Student: What is the target, and where does the binder sit on it?

Tutor: It is a Rap1a immunity protein domain-containing protein from an unclassified Synechococcus. The site is mostly helical, mixing small and hydrophobic residues with some polar and charged ones.

Student: The target sequence is: MRNQSIKTLALLGGLLLATTTAKAENPYDPNSYWFGFTAGAGATLCQSVKAGIISKANGVSVFDGIRESFETDPKITEFKDDFLVAFQILKKSPDCNGVIE

The starting design, an 81-residue minibinder, is: MTKKERIQKIAKVLGEVFVEKYGPEFASPKDREEVVEELQKPTKDKEKLRELYESALERLKEETDGKDKELIELFKEIFNL

Backbone model:
């Protein structure tokens, strides 16, 4: 069952009508949250570098900031495996070549 | 605050704002392969990317009460705002 709603990831920009009720009543489990956090920010950086909006060096630096957050922030380090799954998938994307390695 | 620490804060705010705007679909792990397929589709709208970065900048300003000007200028420099 391929859900159509994922199309909003393309930053084509549907705000969900559920509209980010993600706060403390996040309807998704924490593992899903931290996976989506990493995958989304990473994909956005890669697309921005490819589009020439940000430099490759800056894309690398900001994604490294995400990695370091999972390594050093005791509030989220328990979700490092979710970061790693997203990271491995992002590495496979041609758009992330030279940005996420 | 060091530049490295500022970049880490910038990165966190970016991820938070992304999930706030788009998160329910991308915070649903049951279809991680499908999420990746959607993530790899090229954005067709540079304006949406800029709106995302402007939202992240506003959150960063709110969190710092506008007081860390070096952080704000670094954010603008990185994302060409």
């Amino acid at each position: 069952m391929r859900n159509q709603s994922i199309k909003t990831l393309a930053l084509l920009g549907g705000l969900l009508l559920a509209t980010t009720t993600a706060k403390a009543e996040n309807p998704y489990d924490p593992n899903s949250y931290w996976f989506g956090f990493t995958a989304g920010a990473g994909a956005t950086l890669c697309q921005s570098v490819k589009a020439g909006i940000i430099s490759k060096a800056n894309g690398v630096s900001v994604f490294d900031g995400i990695r370091e957050s999972f390594e050093t922030d005791p509030k989220i380090t328990e979700f490092k495996d979710d970061f790693l799954v997203a990271f491995q998938i992002l590495k496979k994307s041609p758009d992330c070549n030279g940005v996420i390695e | 605050m060091t530049k490295k620490e500022r970049i880490q804060k910038i990165a966190k705010v970016l991820g938070e704002v992304f999930v706030e705007k788009y998160g329910p679909e991308f915070a649903s792990p049951k279809d991680r392969e499908e999420v990746v397929e959607e993530l790899q589709k090229p954005t067709k709208d540079k304006e949406k990317l800029r709106e995302l970065y402007e939202s992240a900048l506003e959150r960063l300003k709110e969190e710092t009460d506008g007081k860390d000007k070096e952080l704000i200028e670094l954010f603008k420099e990185i994302f060409n705002l």

Tutor: Every structure and outcome we discuss is a computational prediction about the interface, not a measurement.

Student: What does A11L do in the binder's first helix?

Tutor: This mutant is expected to be a far weaker binder. A11 nestles against the target's V62, G65 and I66, whereas leucine finds no lasting contact and the whole binder shifts. The spot probably has too little room for it.

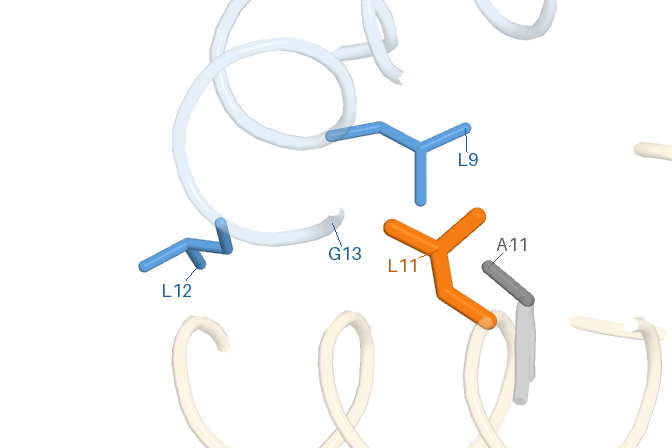
A11L, with the old binder overlaid on the new pose: old side chain gray, new one orange, and target L9, L12 and G13 blue. Throughout, dashed lines are the polar contacts of just the one model drawn; only those that persist from model to model count as bonds in the text.

Student: And A27S, further along that helix?

Tutor: It is predicted to be tolerated, with no gain. Serine, scarcely larger than alanine, rests against the same target residue, Y28. Edits that make no difference are not kept.

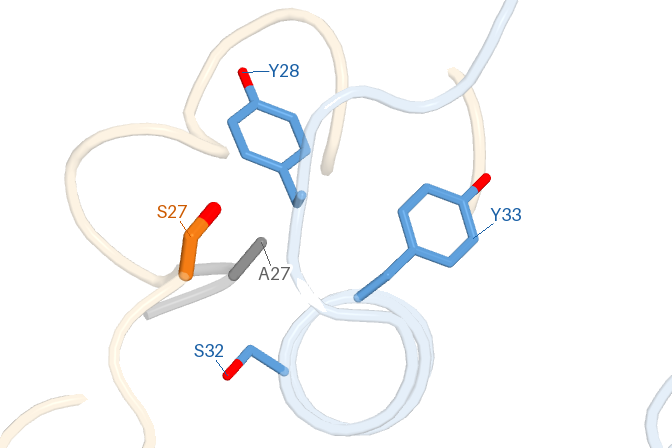
A27S with target Y28, S32 and Y33.

Student: What about Y53S in the third helix?

Tutor: The predicted effect is neutral. Tyrosine lies against the target's T44 and S48 and hydrogen-bonds to S48, while serine holds neither. The contacts don't explain why that loss costs so little.

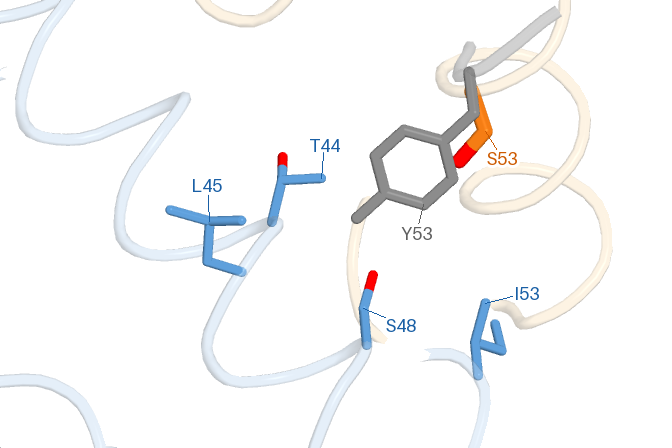
Y53S with target T44, L45, S48 and I53.

Student: How does E25D fare?

Tutor: Predicted binding is about the same. The edit shortens an acidic side chain in the first helix, and neither version holds steadily to the target.

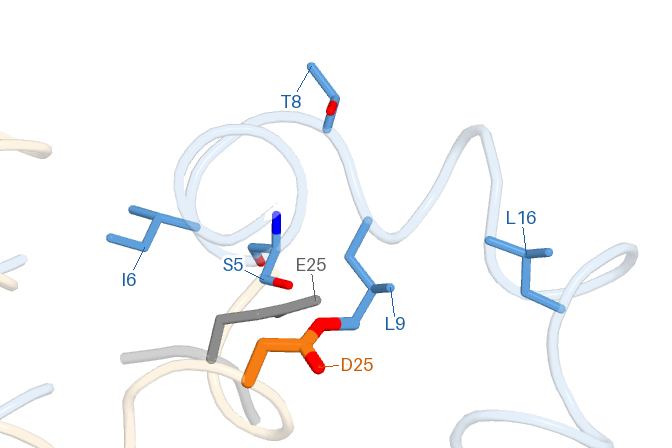
E25D with target S5, I6, T8, L9 and L16.

Student: And N80V, in the binder's tail?

Tutor: This edit is predicted to be tolerated. Asparagine hydrogen-bonds to the backbone of target I53, which valine only grazes, so that bond seems dispensable.

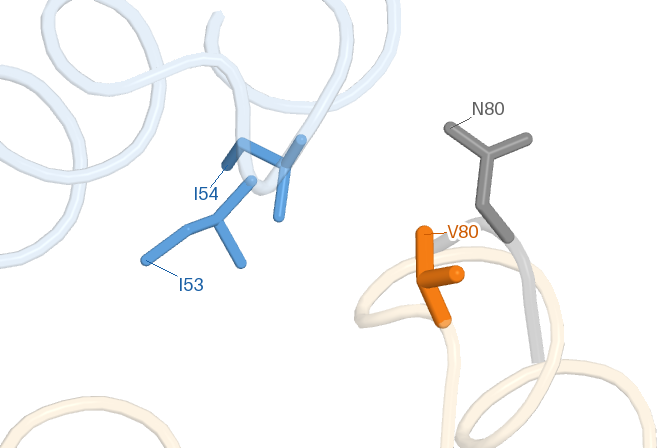
N80V with target I53 and I54.

Student: What happens with L14A in the first helix?

Tutor: The predicted effect is negative, so the starting sequence remains the working design. Leucine presses against the target's A41 and L45, and alanine no longer reaches them. The binder's A11 also loses touch with target G65. The smaller side chain probably leaves a hydrophobic space unfilled.

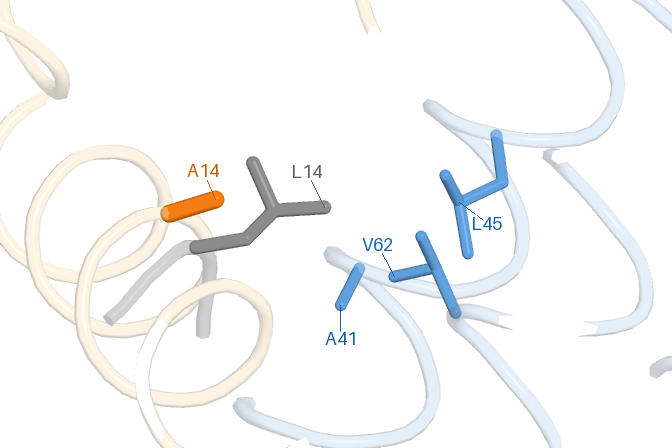
L14A with target A41, L45 and V62.

Student: What about Q40L in the second helix?

Tutor: The mutant is expected to be a stronger binder, and it becomes the working design. Glutamine leans on the target's S93, whereas leucine settles against A43 and L90. Those nonpolar neighbours likely suit a hydrocarbon side chain better than an amide.

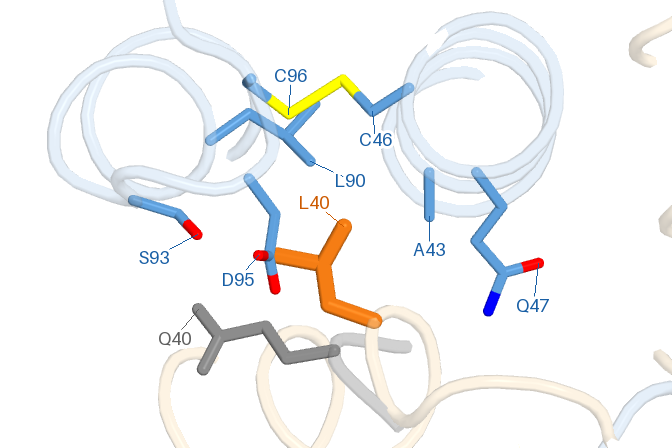
Q40L with target A43, L90, S93 and nearby residues.

Student: With L40 in place, what does E33I do in the same helix?

Tutor: Little change is predicted. Isoleucine keeps the contact with target I89 but gives up glutamate's salt bridge to K92. That charge pair appears optional.

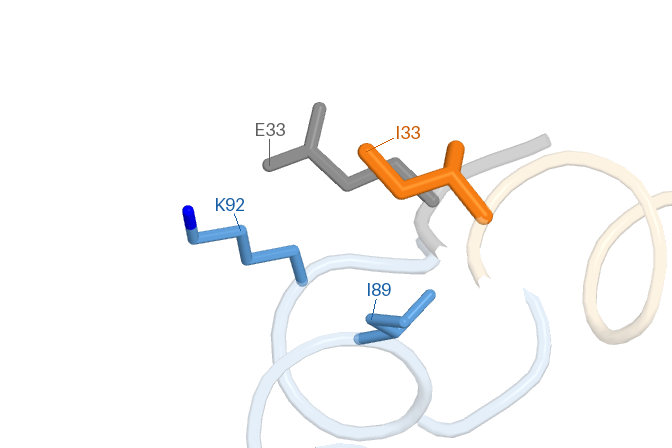
E33I with target I89 and K92.

Student: And R32Y next door?

Tutor: It is predicted to be tolerated. Arginine touches the target's F35, hydrogen-bonds to the N31 backbone and forms a salt bridge with D82. Tyrosine drops the polar links and lies against F35 and V85, so the added packing may offset the loss.

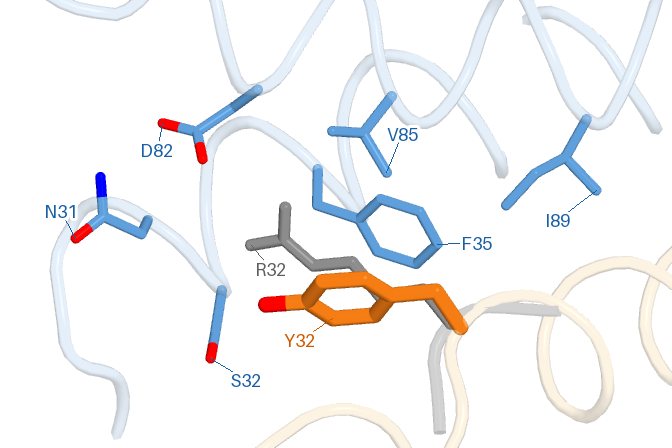
R32Y with target N31, F35, D82, V85 and nearby residues.

Student: How about G15E in the first helix?

Tutor: That edit is predicted to be damaging. Glycine just brushes the target's F37 and A41. Glutamate contacts F37 and hydrogen-bonds to S69, but the binder's A11 loses target V62 and its K12 loses target F37. The added bulk may disturb how the helix sits, outweighing the new bond.

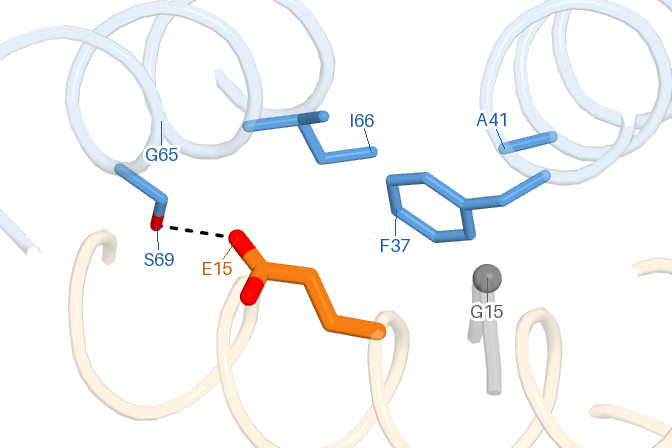
G15E with target F37, A41, S69 and nearby residues.

Student: What does E25N give?

Tutor: The predicted effect is neutral. Like glutamate, asparagine has no steady partner on the target. A backbone hydrogen bond appears between binder F26 and target S32, without evident benefit.

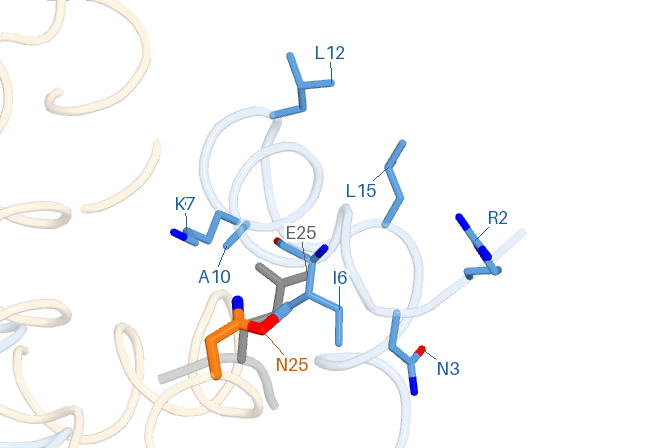
E25N with target N3, I6, K7 and nearby residues.

Student: And Q8T, early in the first helix?

Tutor: This mutant is expected to bind about as well as the working design. Glutamine touches the target's G65 and E68 and hydrogen-bonds to T72, while the shorter threonine keeps only E68. The bond to T72 seems to add little.

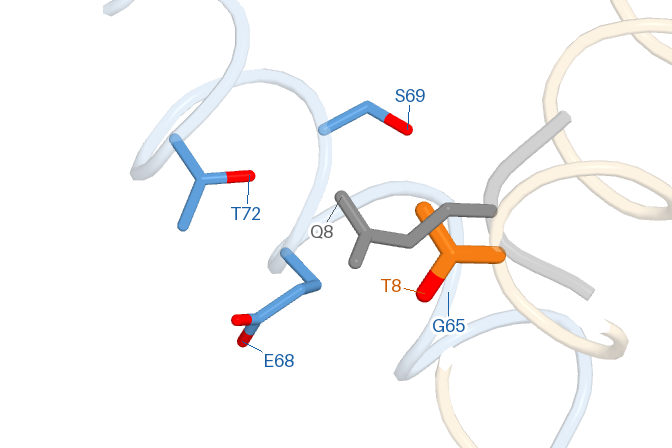
Q8T with target G65, E68, S69 and T72.

Student: What happens with L14F?

Tutor: A weaker binder is expected. Phenylalanine retains leucine's contacts with target A41 and L45 and adds T44. However, the binder's K12 no longer lies against target F37 and S69, and its L52 loses target T44. Since alanine also does worse here, the space probably needs something of leucine's size and shape.

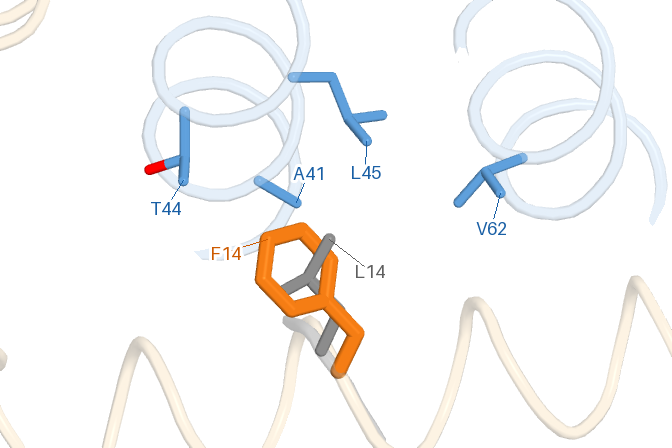
L14F with target A41, T44, L45 and V62.

Student: How does E77I fare in the fourth helix?

Tutor: It is predicted to be tolerated. Both side chains merely skim the target's N58, so the extra hydrophobic surface has little to pack against.

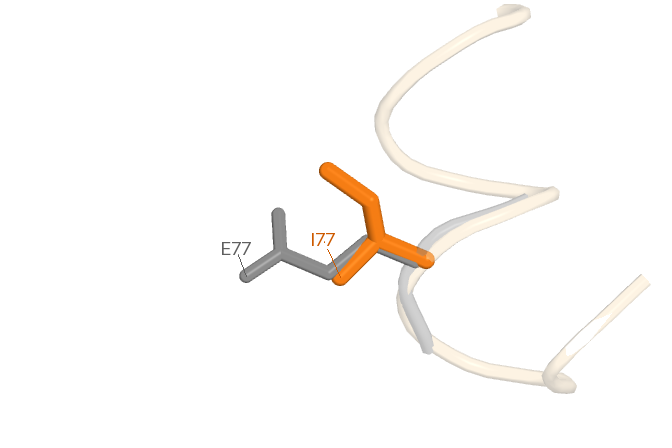
E77I, with no target residue near enough to be drawn.

Student: And E34D in the second helix?

Tutor: Predicted binding is essentially unchanged. Neither acid engages the target steadily, and a new contact between binder V19 and target G36 makes no clear difference.

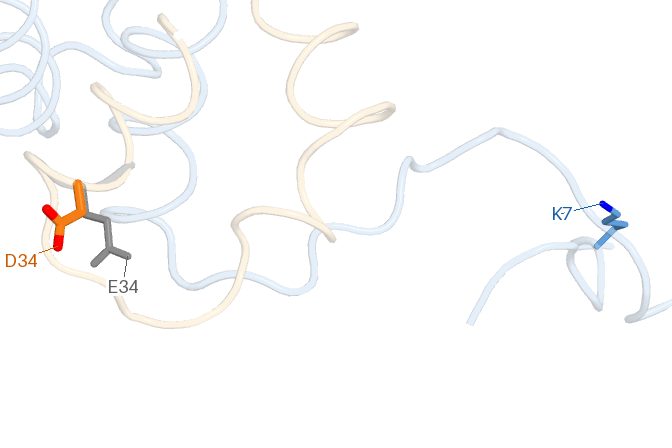
E34D with target K7.

Student: What about F26A, late in the first helix?

Tutor: The edit is predicted to be advantageous, and it joins L40 in the working design. Phenylalanine makes only glancing contact with the target's S32 and G36 at this stage, whereas alanine sits snugly on G36. Glycine has no side chain, so a small partner can plausibly come closer to the target helix there.

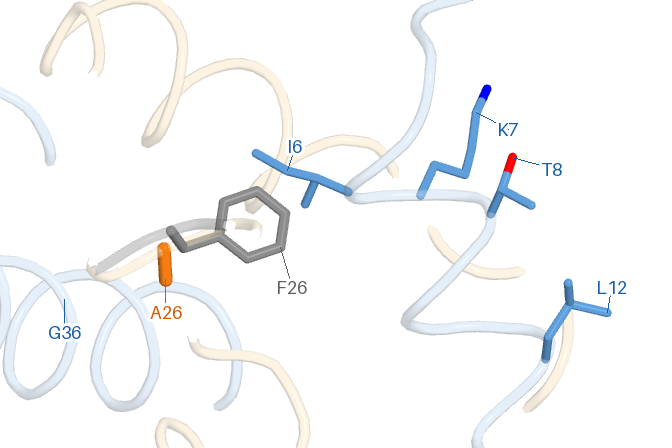
F26A with target G36, I6, K7 and nearby residues.

Student: And A27E beside it?

Tutor: Here the predicted effect is negative. Alanine rests on the target's Y28, but glutamate leaves it and barely reaches S32. The binder's P24 moves against both, while its A26 loses target G36. Given that serine is tolerated, this position probably needs a small side chain, though charge may matter too.

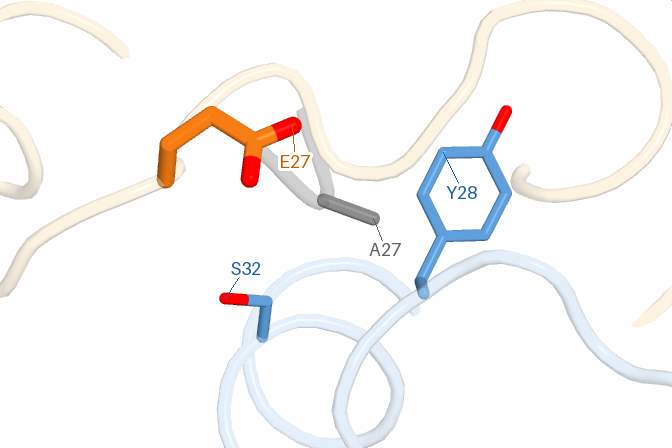
A27E, with the old binder overlaid on the new pose, beside target Y28 and S32.

Student: Which design comes out best overall?

Tutor: The one carrying Q40L and F26A. It is expected to be a stronger binder than the starting design, and its interface is predicted with confidence.

Its sequence is: MTKKERIQKIAKVLGEVFVEKYGPEAASPKDREEVVEELLKPTKDKEKLRELYESALERLKEETDGKDKELIELFKEIFNL

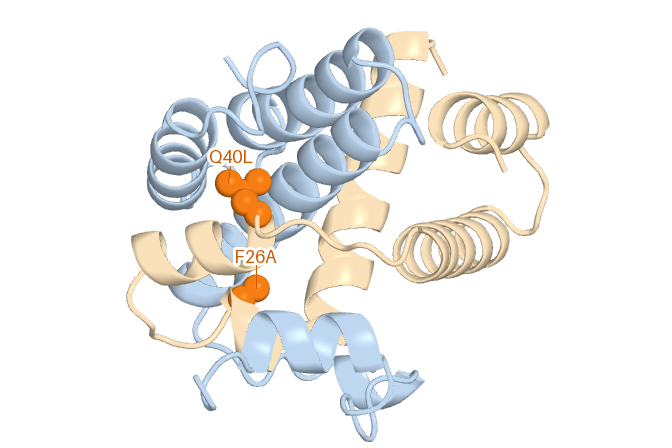
The final complex, with the target pale blue, the binder pale orange and the changed side chains at 26 and 40 as orange spheres.

Student: So what does this target want from a binder?

Tutor: The predictions favor close fit, with small and hydrophobic side chains in the right places. On the binder, that means alanine at 11 against the target's V62, G65 and I66, glycine at 15 near target F37, alanine at 26 on target G36, and alanine or serine at 27 on target Y28. Leucine is favored at 14, against target A41 and L45, and at 40, against target A43 and L90. The binder's V19, V36, I78 and F79 also make hydrophobic contacts, though no edit tests them.

The polar links from binder positions 8, 32, 33, 53 and 80 can each be given up at little predicted cost, and edits at 25, 34 and 77 change little. The predictions argue against added bulk at 11, glutamate at 15 or 27, and either shrinking leucine 14 to alanine or enlarging it to phenylalanine.